# Side chains at the interface of a minibinder and a YbaB/EbfC protein

The target is the YbaB/EbfC family nucleoid-associated protein of Thermacetogenium phaeum.

Target sequence: MPDSEAYGLTQNFLRSLFKKLTGQLEGKVVAGSSSDGSVKVVLSGKLRVVEVRIEPAAAADKGRLEKLVEEAVDDALAGVMELIESEAGRLLGRPPQAGG

Starting minibinder sequence: NPLSEAQIRRIAREFAEEVIDQNQEPPVVVLEGDVGGLSDGEVEELKRYVAEAALRARAERLPRHRRRLVRFFERLRLALLAQ

All structures and effects described here come from computation on modelled interfaces, and none has been measured experimentally.

## The binder's second helix and its strand

The first trial makes E60R in the starting design, and predicted binding is unchanged. Glu60, in the binder's second helix, lies near the like-charged target Glu70, whereas arginine forms salt bridges with target Glu66 and Glu70. Binder Arg61 also settles against Glu70. Turning repulsion into attraction may count for little here because water screens exposed charges. The starting design remains the best design so far.

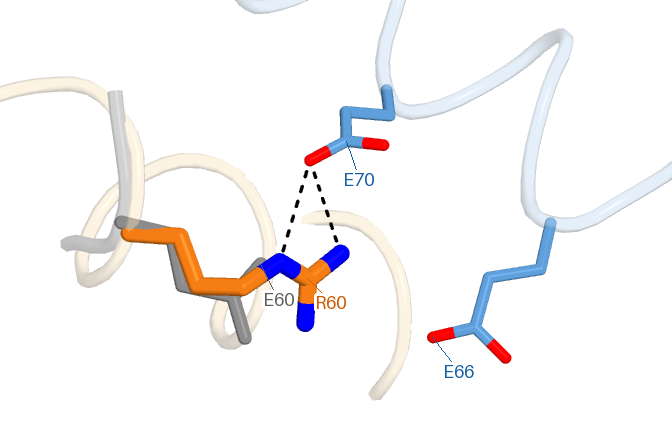
E60R beside target Glu66 and Glu70, with the old side chain in gray, the new one in orange and target residues in blue. The close-ups each come from a single predicted structure, whose polar contacts are dashed; a bond that most other predictions lack is treated as absent in the text.

R75H, further along the same helix, is predicted to be harmless but brings no gain. Neither arginine nor histidine holds a lasting contact with the target, which probably explains the indifference. A neutral substitution like this is not carried forward.

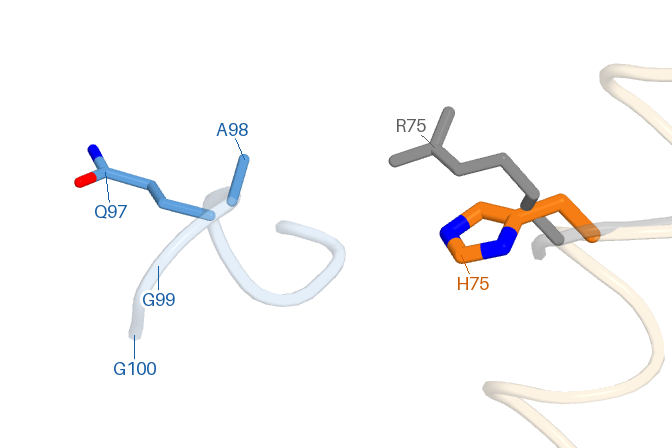
R75H with target Gln97, Ala98, Gly99 and Gly100.

Combining V28A with F72Y leaves predicted binding where it was. In the binder's strand, Ala28 keeps the hydrogen bonds that valine makes to target Val50 and Val52, since these join backbone to backbone. In the second helix, Phe72 rests against target Glu85 and Ala88. Tyrosine gives up Ala88 but stays against Glu85 and hydrogen bonds to its backbone, possibly an even exchange.

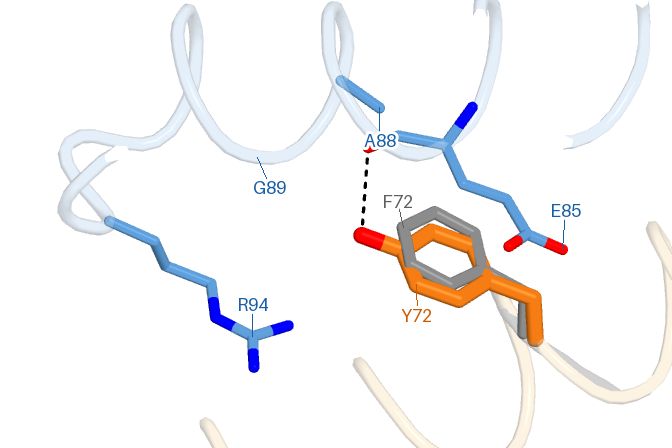
F72Y with target Glu85, Ala88, Gly89 and Arg94.

The calculation neither favors nor disfavors E32L, in the loop after the binder's strand. Glu32 forms a salt bridge with target Arg53 but also lies near the negative target Glu55. Leucine leaves Arg53, touches target Ile54 and Glu55, and keeps the backbone hydrogen bond to Ile54. Binder Val30 also loses touch with Arg53. Removing an attraction and a repulsion together may roughly balance out.

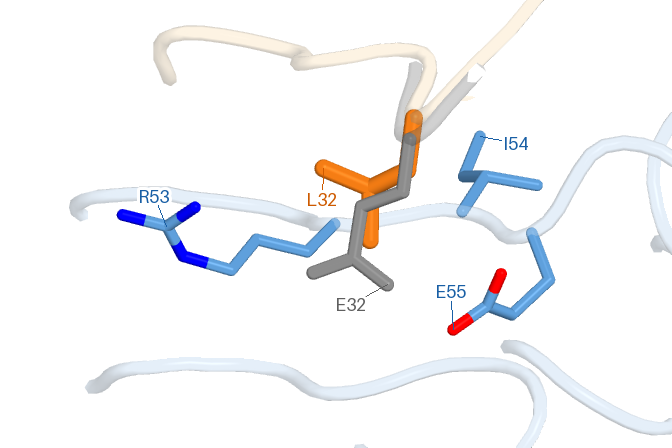
E32L beside target Arg53, Ile54 and Glu55.

## The first helix and other peripheral contacts

The next trial pairs I11V with G36D, and predicted binding is unchanged. Ile11, in the binder's first helix, contacts target Gln11, Leu14, Arg15 and Phe18. Valine, a carbon smaller, retains only Arg15 and Phe18. Binder loop position 36 has no stable target contact as either glycine or aspartate. The pair suggests that the full reach of isoleucine is dispensable.

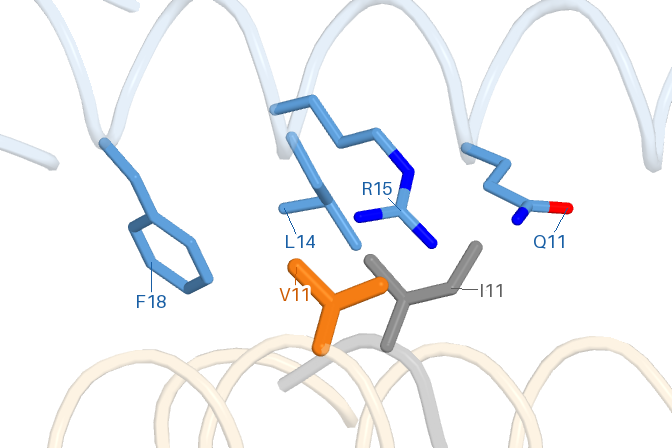
I11V with target Gln11, Leu14, Arg15 and Phe18.

I20F is predicted to be neither helpful nor harmful. Both isoleucine and phenylalanine lean from the first helix against target Leu47, so the larger ring finds no new partner. Next door, binder Asp21 loses its salt bridge to target Arg48, with no evident net cost.

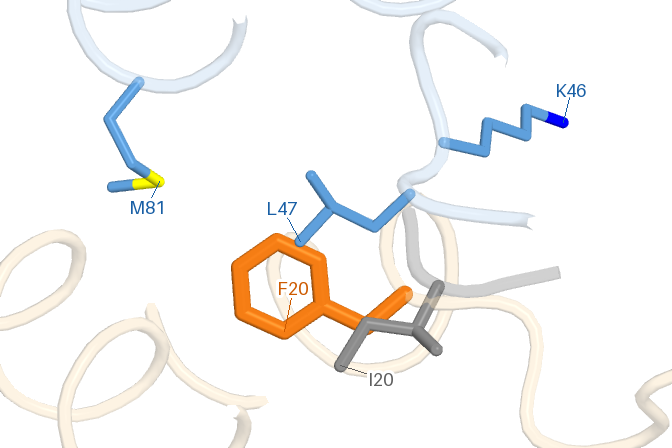
I20F with target Lys46, Leu47 and Met81.

With R56K, in the second helix, predicted binding stays about the same. Lysine preserves the salt bridge that arginine makes to target Glu66, and binder Arg61 gains side-chain contact with target Glu70. Either positive residue appears to serve at position 56.

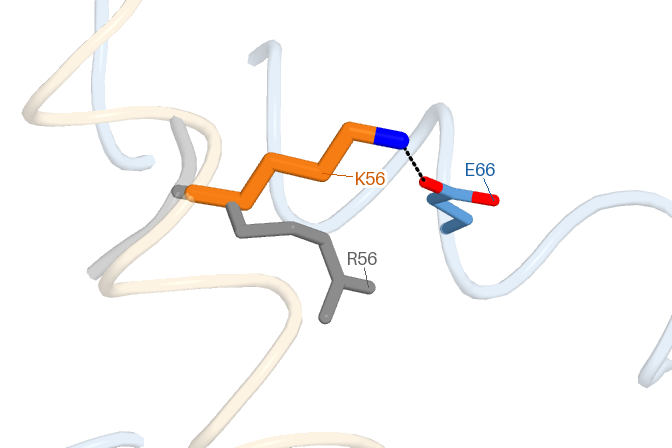
R56K beside target Glu66.

E14W and E32H together are neutral in the calculation. In the first helix, Glu14 pairs with target Arg15, while tryptophan lies against target Phe18 instead. His32 keeps the backbone bond to target Ile54 and touches target Arg53 and Glu55, without glutamate's salt bridge or its repulsion. Meanwhile, binder Leu3 loses target Thr10, and binder Ile11 loses target Gln11 and Arg15. These losses may offset whatever the new aromatic contact offers.

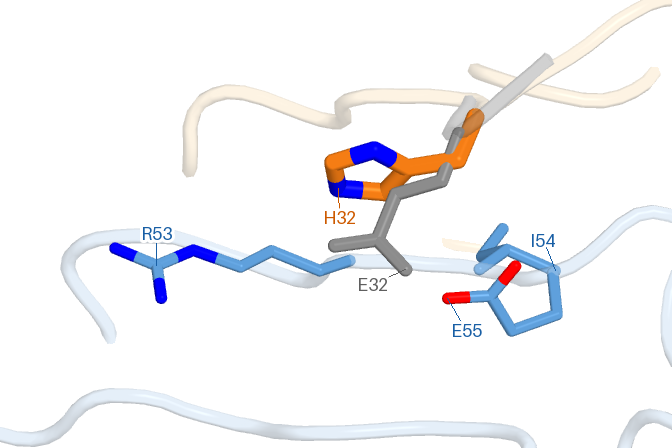
E32H with target Arg53, Ile54 and Glu55.

## The strand pairing and the neighboring target loop

V28P has no appreciable effect on predicted binding. Proline has no amide hydrogen to donate, and valine's backbone bond to target Val50 gives way to simple contact, while the bond to target Val52 survives. Binder Asp21 loses its backbone bond to target Lys46 and its salt bridge to target Arg48, and binder Arg58 no longer rests on target Val49. This end of the pairing seems tolerant, though the contacts do not explain why the losses cost so little.

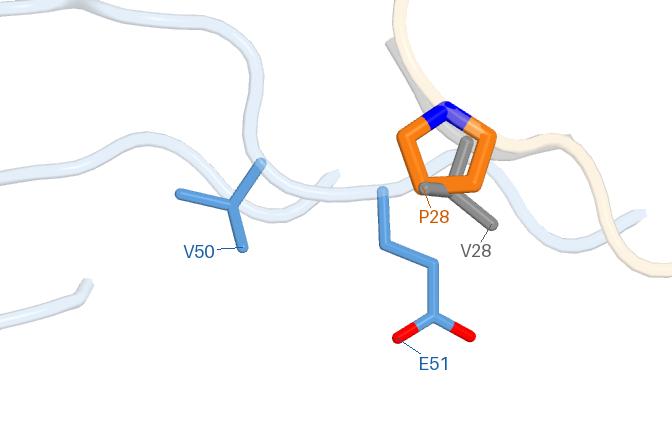
V28P beside target Val50 and Glu51.

Shortening a first-helix acid with E18D leaves predicted binding unchanged. Glutamate and aspartate both merely graze target Lys46, so the charge is conserved and there is little interaction to disturb.

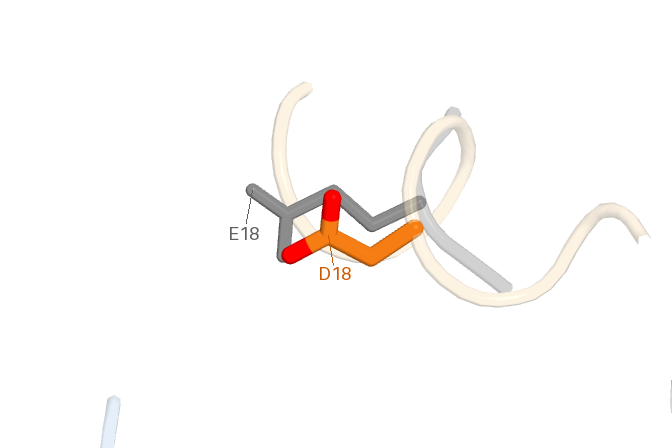
E18D, with no target residue near enough to be drawn.

The charge reversal D21R is predicted neither to strengthen nor to weaken binding. Asp21, at the end of the first helix, makes a backbone hydrogen bond with target Lys46 and a salt bridge with target Arg48. Arginine keeps no lasting target contact, while binder Val19 comes against target Leu47. That nonpolar contact may compensate, or the polar links may contribute little, as the I20F and V28P trials also suggest.

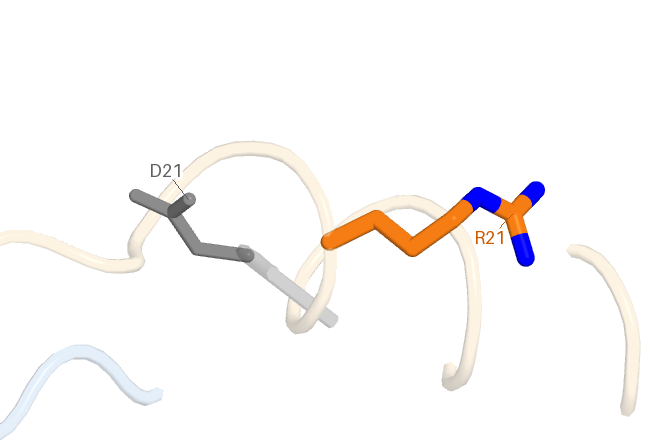
D21R, with the old binder overlaid on the new pose and no target residue near enough to be drawn.

L31I with E60Q gives no change in predicted binding. Leu31, in the strand, sits against target Ile54, whereas isoleucine only brushes target Ile54, Pro56 and Ala59. Binder Val29 also loses Ile54, and binder Val30 loses target Glu51. In the second helix, Gln60 removes the like charge near target Glu70 while hardly touching it, and Tyr49 gains contact with target Lys62. Since E60R is also neutral, relief of that repulsion is unlikely to be hiding a large penalty in the strand.

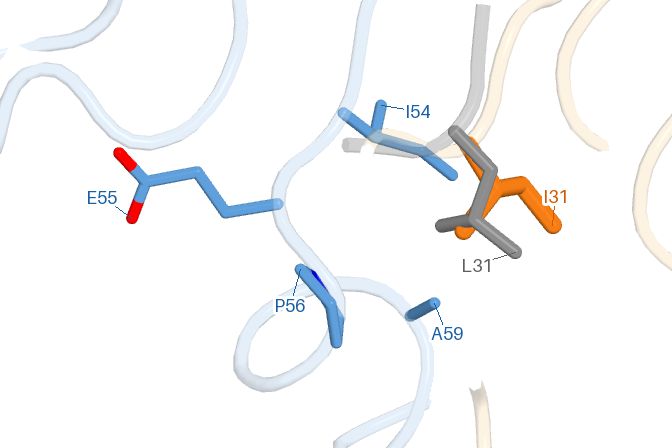
L31I with target Ile54, Glu55, Pro56 and Ala59.

The calculation is indifferent to V29I. The added carbon moves this strand residue's contact from target Ile54 to target Val52, apparently trading one nonpolar partner for an equivalent one.

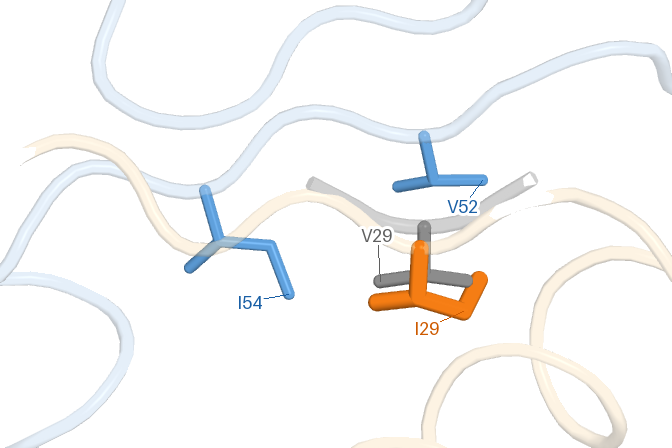
V29I beside target Val52 and Ile54.

## Along the second helix and around the end of the first

Q22E and L46R, made together, leave predicted binding unchanged. Position 22, at the end of the first helix, has no regular target partner in either form. Leu46, in the second helix, touches target Ala59. Arginine hydrogen bonds to the Ala59 backbone and lies along target Lys62 and Leu65, but its positive charge near Lys62 may cancel the benefit.

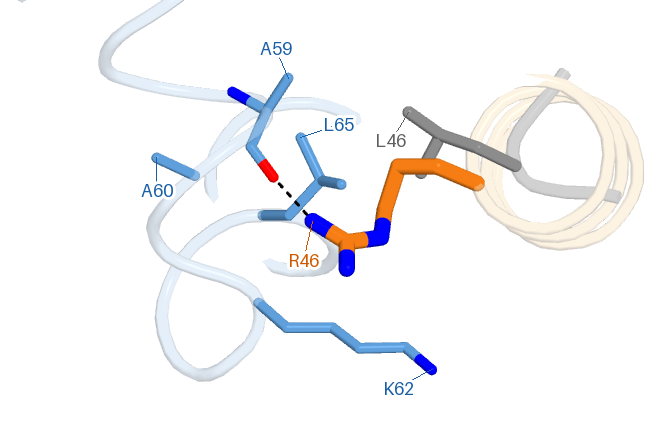
L46R with target Ala59, Ala60, Lys62 and Leu65.

N23Q and R68K, made together, are predicted to strengthen binding. Asn23, in a binder loop, rests against target Arg48, which glutamine only skims. In the second helix, Lys68 keeps arginine's contact with target Met81 but lacks its salt bridge to target Glu85. These local losses do not explain the gain.

Elsewhere, binder Phe15 exchanges target Leu21 for target Arg15 and Lys19, and binder Glu18 forms a salt bridge with Lys19. Binder Leu69 and Phe73 lose target Ile84 and Leu21, respectively. The benefit may come from this resettling of the first helix, but neither substitution can be credited alone. Both are carried forward in what becomes the best design so far.

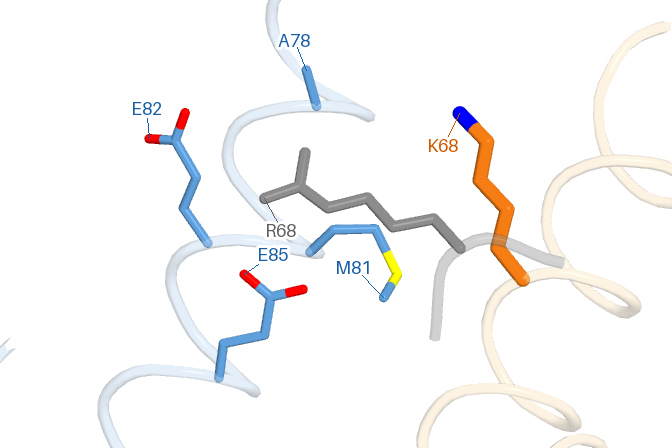
R68K with target Ala78, Met81, Glu82 and Glu85.

R66M is made in that design, and predicted binding is improved. Arg66, in the second helix, has no persistent target contact, whereas methionine lies against target Phe18. A flexible, nonpolar side chain suits an aromatic surface and can be buried without the cost of stripping water from a charge, which plausibly accounts for part of the gain.

The pose also shifts. Binder Glu14 gains a hydrogen bond to target Gln11, and binder Phe15 and Val19 reach target Leu14 and Phe18, respectively. Binder Leu3 leaves Gln11, and binder Ile11 leaves target Leu14 and Arg15. The effect may therefore extend well beyond methionine's own contact. R66M joins N23Q and R68K in the best design so far.

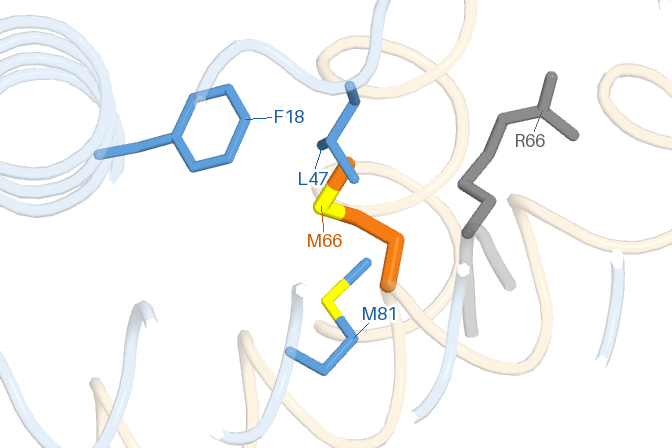
R66M with target Phe18, Leu47 and Met81, the old binder overlaid on the new pose.

Adding Y49R and E60M leaves predicted binding unchanged, so neither is kept. Tyr49, in the second helix, contacts target Leu65 and hydrogen bonds to target Glu66. Arginine loses both and sits near the like-charged target Lys62. Met60 removes the repulsion with target Glu70 but scarcely reaches it, and binder Ala53 gains contact with Glu66. The contacts do not make clear why the loss of tyrosine is tolerated.

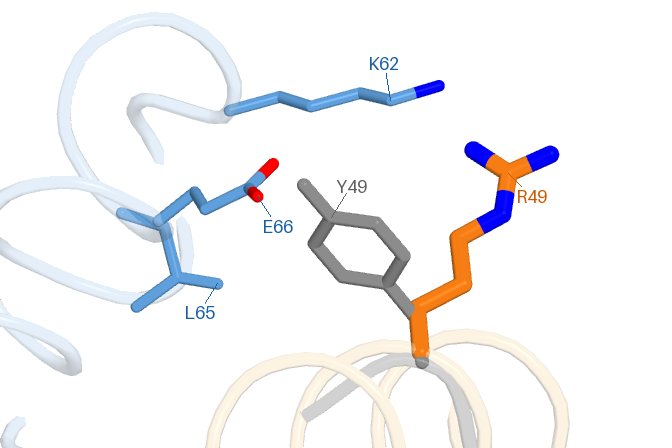
Y49R with target Lys62, Leu65 and Glu66.

## The interface as a whole

The best design overall carries N23Q, R66M and R68K, and its predicted binding is greatly improved over the start, with a confidently modelled interface.

Final sequence: NPLSEAQIRRIAREFAEEVIDQQQEPPVVVLEGDVGGLSDGEVEELKRYVAEAALRARAERLPRHMRKLVRFFERLRLALLAQ

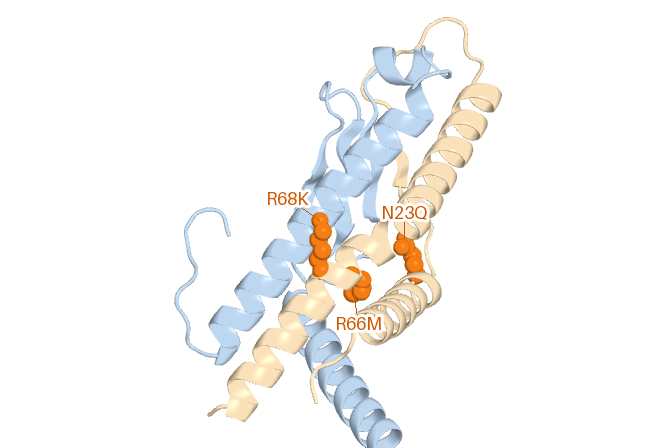
The whole final complex, with the target in pale blue, the binder in pale orange and side chains that differ from the start as orange spheres.

The predictions favor nonpolar side chains around target Phe18. In the final model, binder Phe15, Val19, Met66, Leu69 and Phe73 all meet this ring, and Leu69 and Phe73 also reach target Ile84. Methionine in place of arginine at position 66 is the only individually demonstrated gain. Binder Gln23 and Lys68 are favored as a pair, and in the final pose Gln23 contacts target Arg48 and hydrogen bonds to the backbone of target Val49.

The modelled interface also rests on backbone pairing of binder Val28, Val30 and Glu32 with target Val50, Val52 and Ile54. Side chains can vary at positions 28, 29, 31 and 32, but the backbone bonds to Val52 and Ile54 persist throughout. Beside them, the nonpolar binder Val50 and Ala57 cover target Leu65 and Val73, while binder Arg56, Arg61 and His65 offer positive or polar partners to target Glu66, Glu70 and Asp74. Of these binder positions only 56 is tested, and it also accepts lysine.

No trial is predicted to be plainly harmful, so the things to avoid are those that bring no return: retuning charges at binder positions 21, 32, 46 and 60, adding bulk at 20 or 29, and leaving an unpaired arginine at 66, where a nonpolar side chain can join the cluster around target Phe18.